# Fitting two helices to PemK

A tyrosine on a proline-containing loop was the landmark of this site on PemK, a bacterial growth inhibitor. Beyond it lay a stretch of β-strands bearing a tryptophan, and a 66-residue minibinder spanned both regions with two helices.

PemK sequence: MPIFEQGDIVRVPFPYTDRDTRQRRPALVVSKGAIGENAALLWVVMITSAENRPWPGDVRIPDHLKAGLPAPSVVRPVKIATVEAKHVDAVGKVSREVLDEVLRQTNSVIGLITL

Starting binder: MIKITIKEAEKLTLKRMKKGEKEIEEFRKKNKKKDKKELEEEMEEMYFAFTLANILLMLQAMRQEQ

This is the structural model for those sequences.
């Protein structure tokens, strides 16, 4: 079972992923590993095309191919989500610089600093 | 404030995610004739609405156990 870390890029199932042919979306892991007593959950921020309408707080991934992504992409902190760890697939990772900026933007959007 | 353990919050989260997936699938079936891009955007909005509430629940449980 893979161990996920902050900065990992994963593909997550979309709402109809219980079908044989599924579209999966890239997302950035922002939780410190899996969450919950059974480590069942991850918190992720969705990754979307850089060609989509920009949104405040978007973080560009400067070398998308090195990160494991097929096209120019941004991390969109307003699209934070919970996913099941057992249903995601590893894709790649972002640089520490990108991760740190995403975490800063996420904290700014939701107002969480430290617990 | 509702007092809830991390174990309870995790279990409730998994239950809510399963219910939300079913609701989104029913929405997809009822709207097969919509433009594919529009349908996917609406299903995505439903998905994020369900998952945001689960993040807040888990945060509440984690804060209570500190």
């Amino acid at each position: 079972m893979p161990i996920f870390e902050q900065g990992d890029i994963v593909r997550v199932p979309f709402p109809y992923t219980d079908r044989d042919t599924r579209q999966r979306r890239p997302a950035l892991v922002v939780s410190k590993g899996a969450i919950g007593e059974n480590a069942a959950l991850l918190w992720v921020v969705m990754i979307t095309s850089a060609e989509n309408r920009p949104w405040p707080g978007d973080v560009r991934i400067p070398d998308h191919l090195k990160a494991g992504l097929p096209a120019p992409s941004v991390v969109r902190p307003v699209k934070i989500a919970t996913v099941e760890a057992k249903h995601v697939d590893a894709v790649g990772k972002v640089s520490r610089e990108v991760l740190d900026e995403v975490l800063r933007q996420t904290n700014s959007v939701i107002g969480l600093i430290t617990l | 404030m509702i007092k809830i353990t991390i174990k309870e919050a995790e279990k409730l989260t998994l239950k809510r995610m399963k219910k939300g997936e079913k609701e989104i699938e029913e929405f997809r079936k009822k709207n097969k004739k919509k433009d594919k891009k529009e349908l996917e955007e609406e299903m995505e909005e439903m998905y994020f609405a369900f998952t945001l509430a689960n993040i807040l629940l888990m945060l509440q449980a984690m804060r209570q156990e500190q």

The binder's first helix ran from the target's G36 loop toward P15, while the second stretched from the tyrosine, Y16, to the tryptophan, W43. All structures and effects of swaps were computed, not measured. Each variant was made from the best design so far, called the baseline.

## The strand surface around A81

What F48V produced was essentially unaltered predicted binding, so the baseline stood. In the binder's second helix, phenylalanine had covered the target's M46, K79 and A81, whereas valine reached only K79. The binder's E44 gained a salt bridge to target R25, which may have offset the loss.

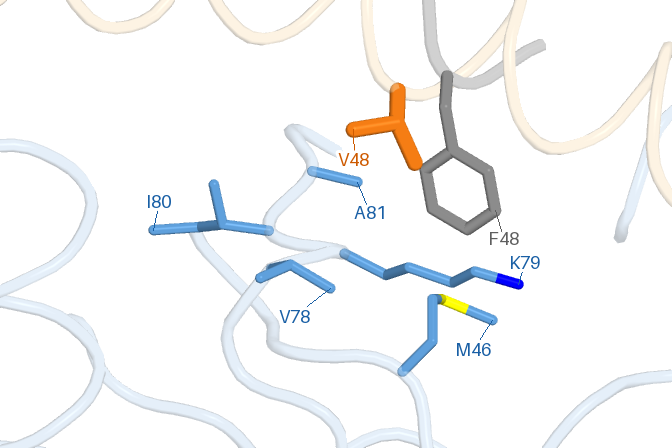
F48V beside M46, K79 and A81, with the old side chain gray, the new one orange and target residues blue. The close-ups each come from a single predicted structure, whose polar contacts are dashed; some don't hold up in repeat predictions, and the text doesn't count them.

I55R, farther along that helix, was a predicted step back and was dropped. Isoleucine had nestled against the target's W43, I80 and A81. The arginine variant could not be placed reliably, so its contacts are unknown, but a long, charged side chain probably suited this greasy patch poorly.

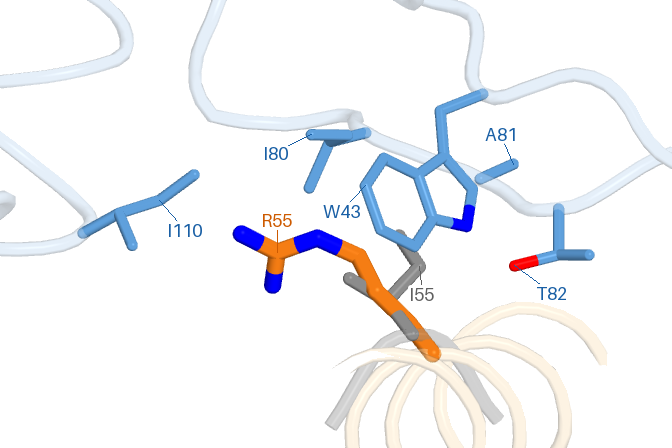
I55R near the target's W43, I80 and A81.

F48I came out level with the baseline in the predictions and was not kept. Like valine, isoleucine held on to the target's K79 and let go of M46 and A81. The aromatic ring again seemed dispensable.

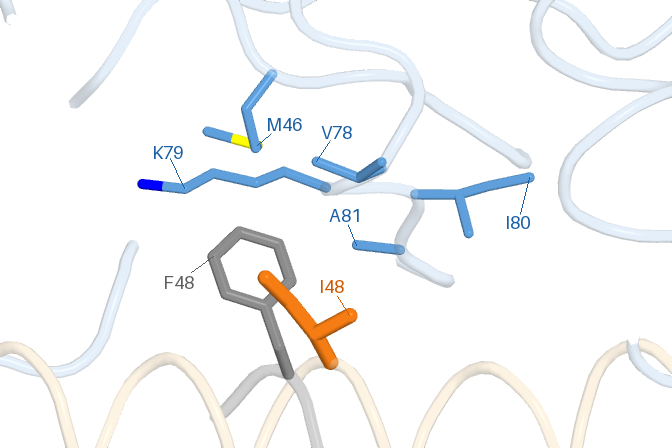
F48I near the target's M46, K79 and A81.

## Against Y16

M43L produced tighter predicted binding and became the baseline. This second-helix position rested on the target's Y16 both before and after, so the contacts did not explain the gain. Leucine is less flexible than methionine and may have given up less freedom in settling against the ring.

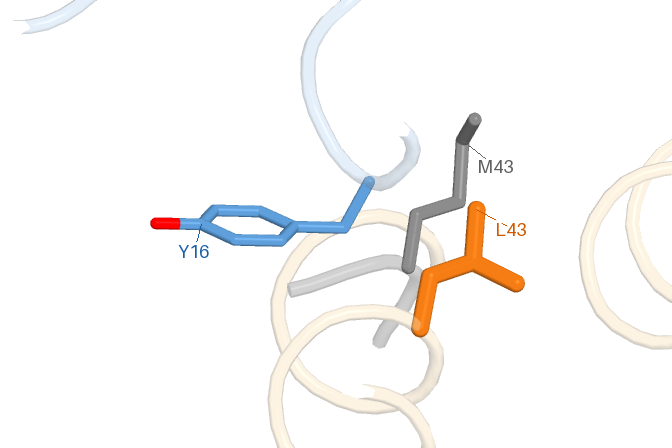
M43L beside the target's Y16.

L43G was a computed regression, and leucine stayed. Glycine only grazed the target's Y16, and the binder's F48 lost touch with that ring too. Removing the side chain likely left the tyrosine poorly covered, and glycine also tends to destabilize helices.

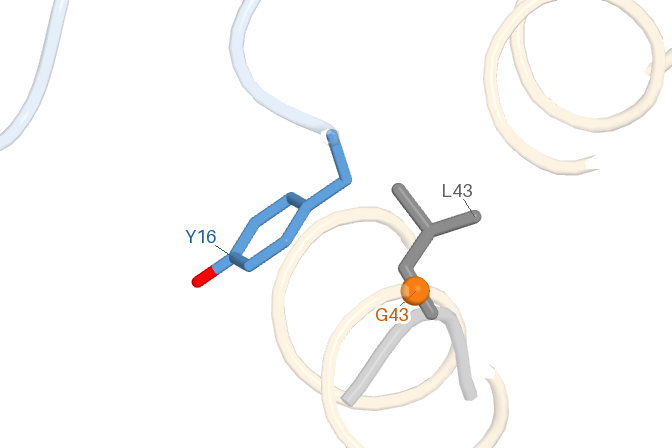
L43G beside the target's Y16.

## The strand at T82

T51Q beat the baseline in the predictions and was carried forward. Midway along the second helix, threonine had touched the target's A81 and hydrogen-bonded to the backbone of T82. Glutamine did both and also leaned on T82, while the binder's M58 and M62 gained contact with target W43. The longer reach may have seated this helix better, although the first helix gave up some contacts.

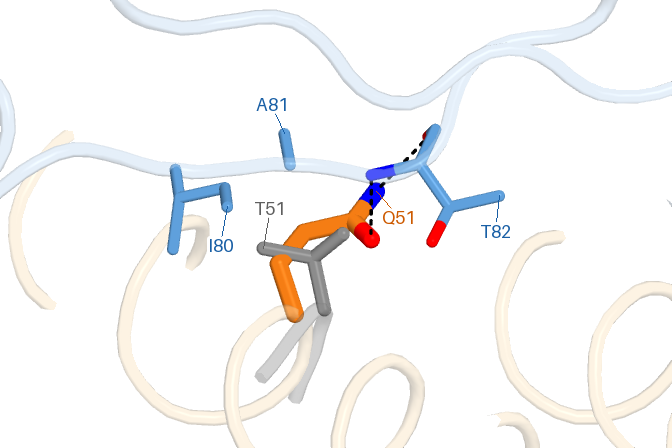
T51Q near the target's I80, A81 and T82.

## Around the P15 loop

K36F resulted in weaker predicted binding and was discarded. Near the start of the binder's second helix, lysine had formed salt bridges with the target's D18 and D20. Phenylalanine merely lay against D18, offering no positive charge to an acidic stretch, which probably accounted for the decline.

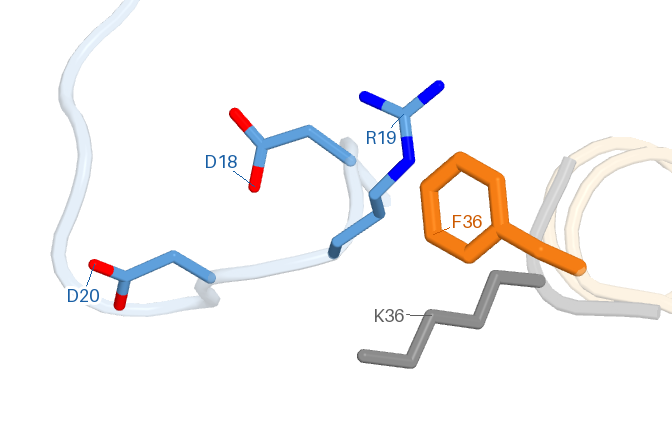
K36F near the target's D18, R19 and D20.

Y47F was a computed improvement and joined the baseline. Both rings sat among the target's F14, P15, Y16 and A81, so the difference may have lain in the hydroxyl: a polar group is costly to bury without a good partner. The binder's Q51 stopped leaning on target T82, suggesting that this contact was not essential.

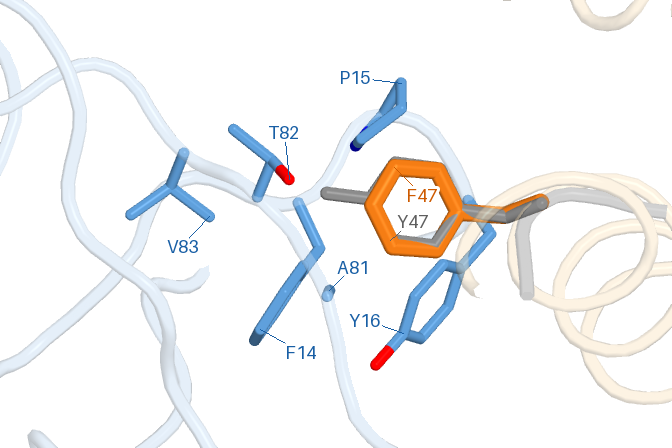
Y47F among the target's F14, P15, Y16 and A81.

E25W was predicted to be about equivalent and was set aside. This first-helix glutamate had paired with the target's R19, which tryptophan scarcely reached. Either the salt bridge was worth little, or a new hydrogen bond from the binder's R28 to the backbone of target T17 compensated.

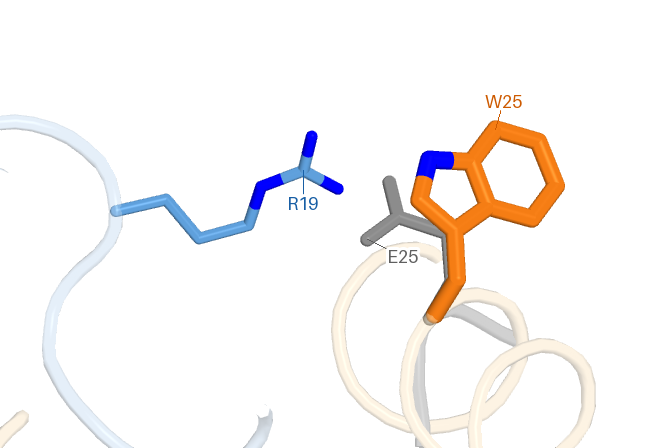
E25W near the target's R19.

## The margin beside T82

What N54D brought was stronger predicted binding, and it entered the baseline. This second-helix asparagine had only brushed the target's T82, and aspartate made no consistent contact with PemK. The binder's T13 did gain contact with T82, hinting at an indirect shift, but the cause remained unclear.

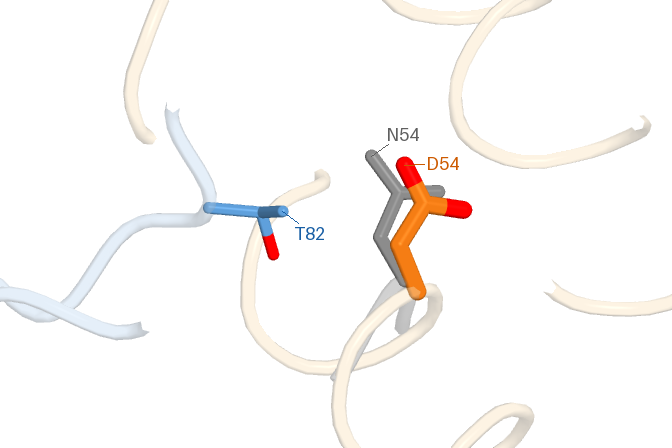
N54D near the target's T82.

## The charges flanking Y16

E44N brought no real change in the predictions, so glutamate stayed. From the second helix it had touched the target's Y16 and M46 and formed a salt bridge with K79. Asparagine lost M46 but kept Y16 and hydrogen-bonded to K79, so a neutral polar partner apparently served the lysine well enough.

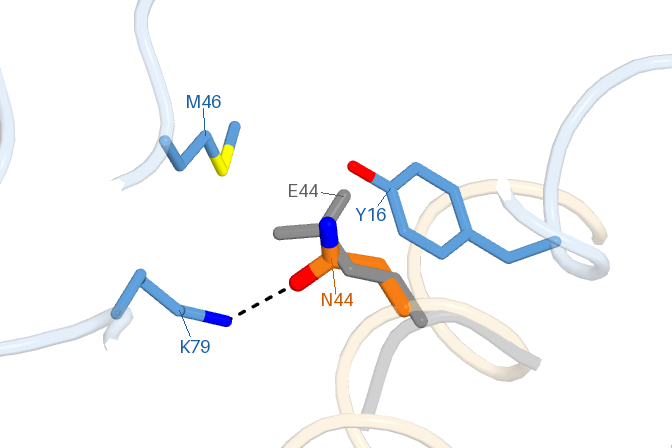
E44N near the target's Y16, M46 and K79.

E40L, one helical turn away, fell below the baseline in the predictions and was dropped. Glutamate had lain against the target's Y16 while pairing with R25. Leucine did neither and touched T17 instead, and the binder's E44 and F48 also lost some packing. The position seemed to benefit from both glutamate's reach and its charge.

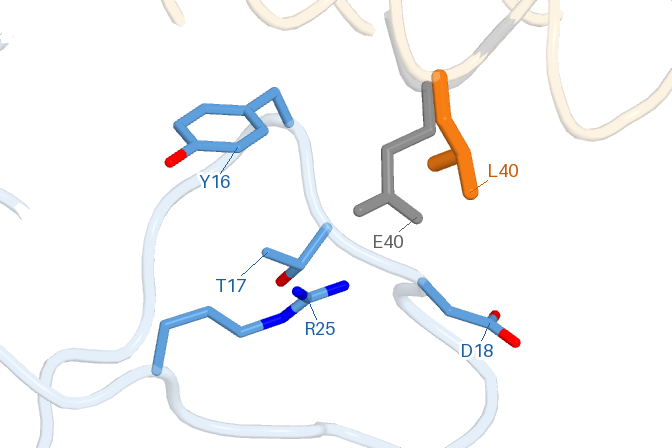
E40L near the target's Y16, T17 and R25.

F48M left predicted binding about the same and was not adopted. By now phenylalanine was touching the target's Y16, K79, I80 and A81, and methionine retained only K79. Every side chain tried here kept that contact, so modest nonpolar packing against the lysine may have been enough.

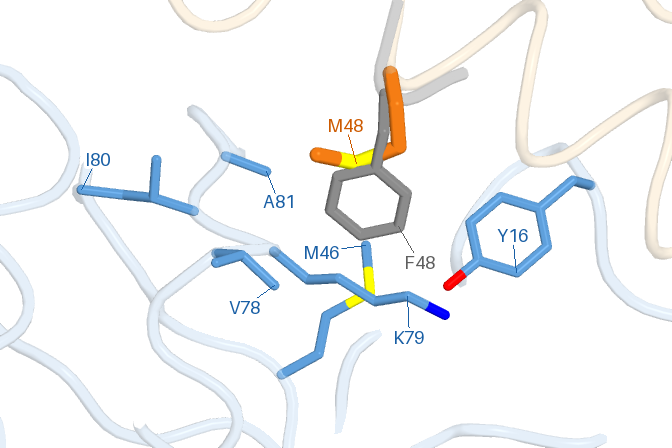
F48M near the target's Y16, K79, I80 and A81.

## The G36 loop

I6M was a predicted regression, and isoleucine remained. Both side chains, early in the first helix, rested on the target's G36. The binder's E10 and T13 lost packing on target L41 and T82 respectively, and binder E65 came near the similarly negative target E37. A small shift in seating may have been responsible.

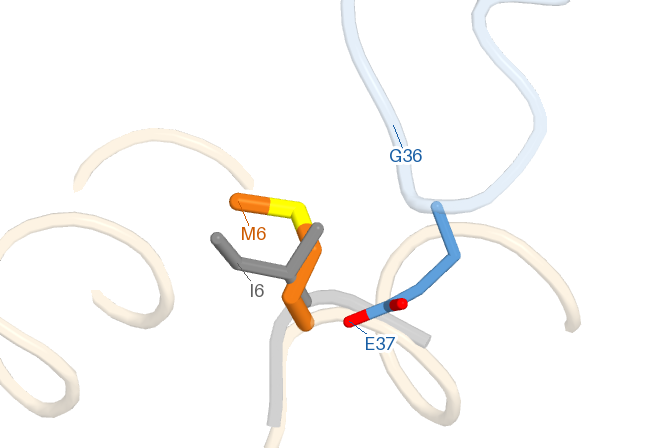
I6M beside the target's G36 and E37.

## W43 and the neighboring helix

L59V made little computed difference, so the baseline stood. Late in the second helix, leucine had contacted the target's W43. Valine preserved that contact and added target L112, suggesting that a smaller hydrophobic residue could do the same job.

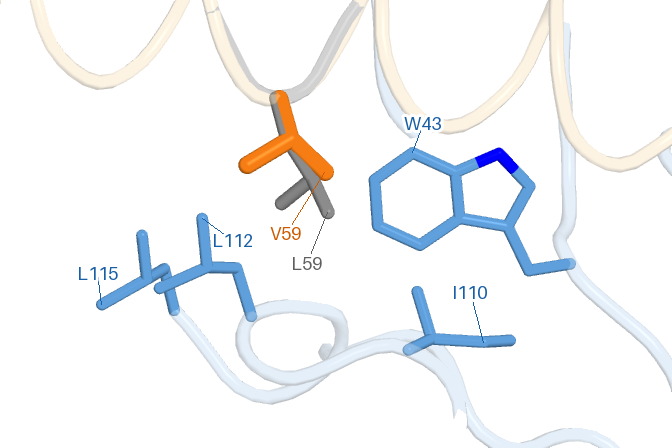
L59V near the target's W43 and L112.

L52K produced much the same predicted binding and was not kept. Both residues reached from the second helix to the target's I110. Lysine's hydrocarbon stem may have stood in for leucine while its charged tip stayed in water.

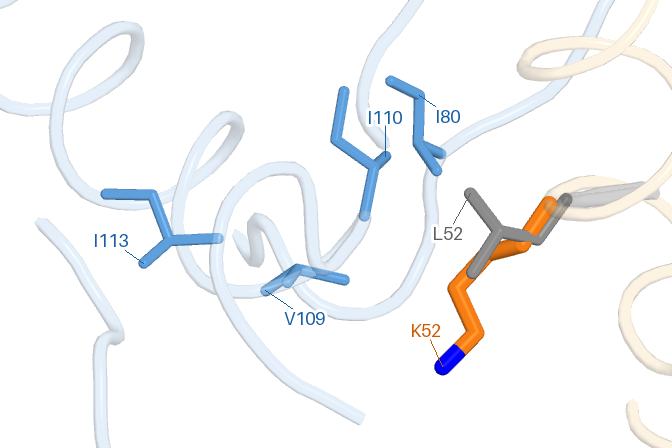
L52K near the target's I110 and I113.

## What the predictions favor on PemK

The best design combined M43L, T51Q, Y47F and N54D. It was predicted to bind far better than the starting design, with a confidently modelled interface.

Final binder: MIKITIKEAEKLTLKRMKKGEKEIEEFRKKNKKKDKKELEEELEEMFFAFQLADILLMLQAMRQEQ

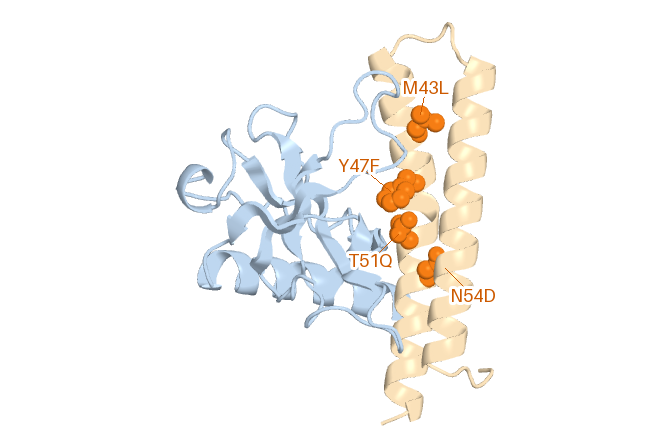
The final complex, with PemK pale blue, the binder pale orange and side chains that differ from the start shown as orange spheres.

The predictions favored nonpolar cover for the target's aromatic residues. Around target Y16, that meant leucine at binder position 43 and phenylalanine at 47. Around target W43, the binder supplied I55, M58, L59 and M62. Between those patches, glutamine at binder position 51 reached the backbone of target T82, and aspartate was preferred at 54 for reasons the contacts left open.

At the edges, the predictions favored a positive residue at binder position 36, facing target D20, and a negative one at 40, facing target R25. The first helix held the target's G36 loop through I6 and the hydrogen bonds of E10. Binder positions 25, 44, 48, 52 and 59 tolerated the alternatives tried.

The swaps to avoid, by these predictions, were arginine at binder position 55, glycine at 43, methionine at 6, and hydrophobic replacements for the charges at 36 and 40.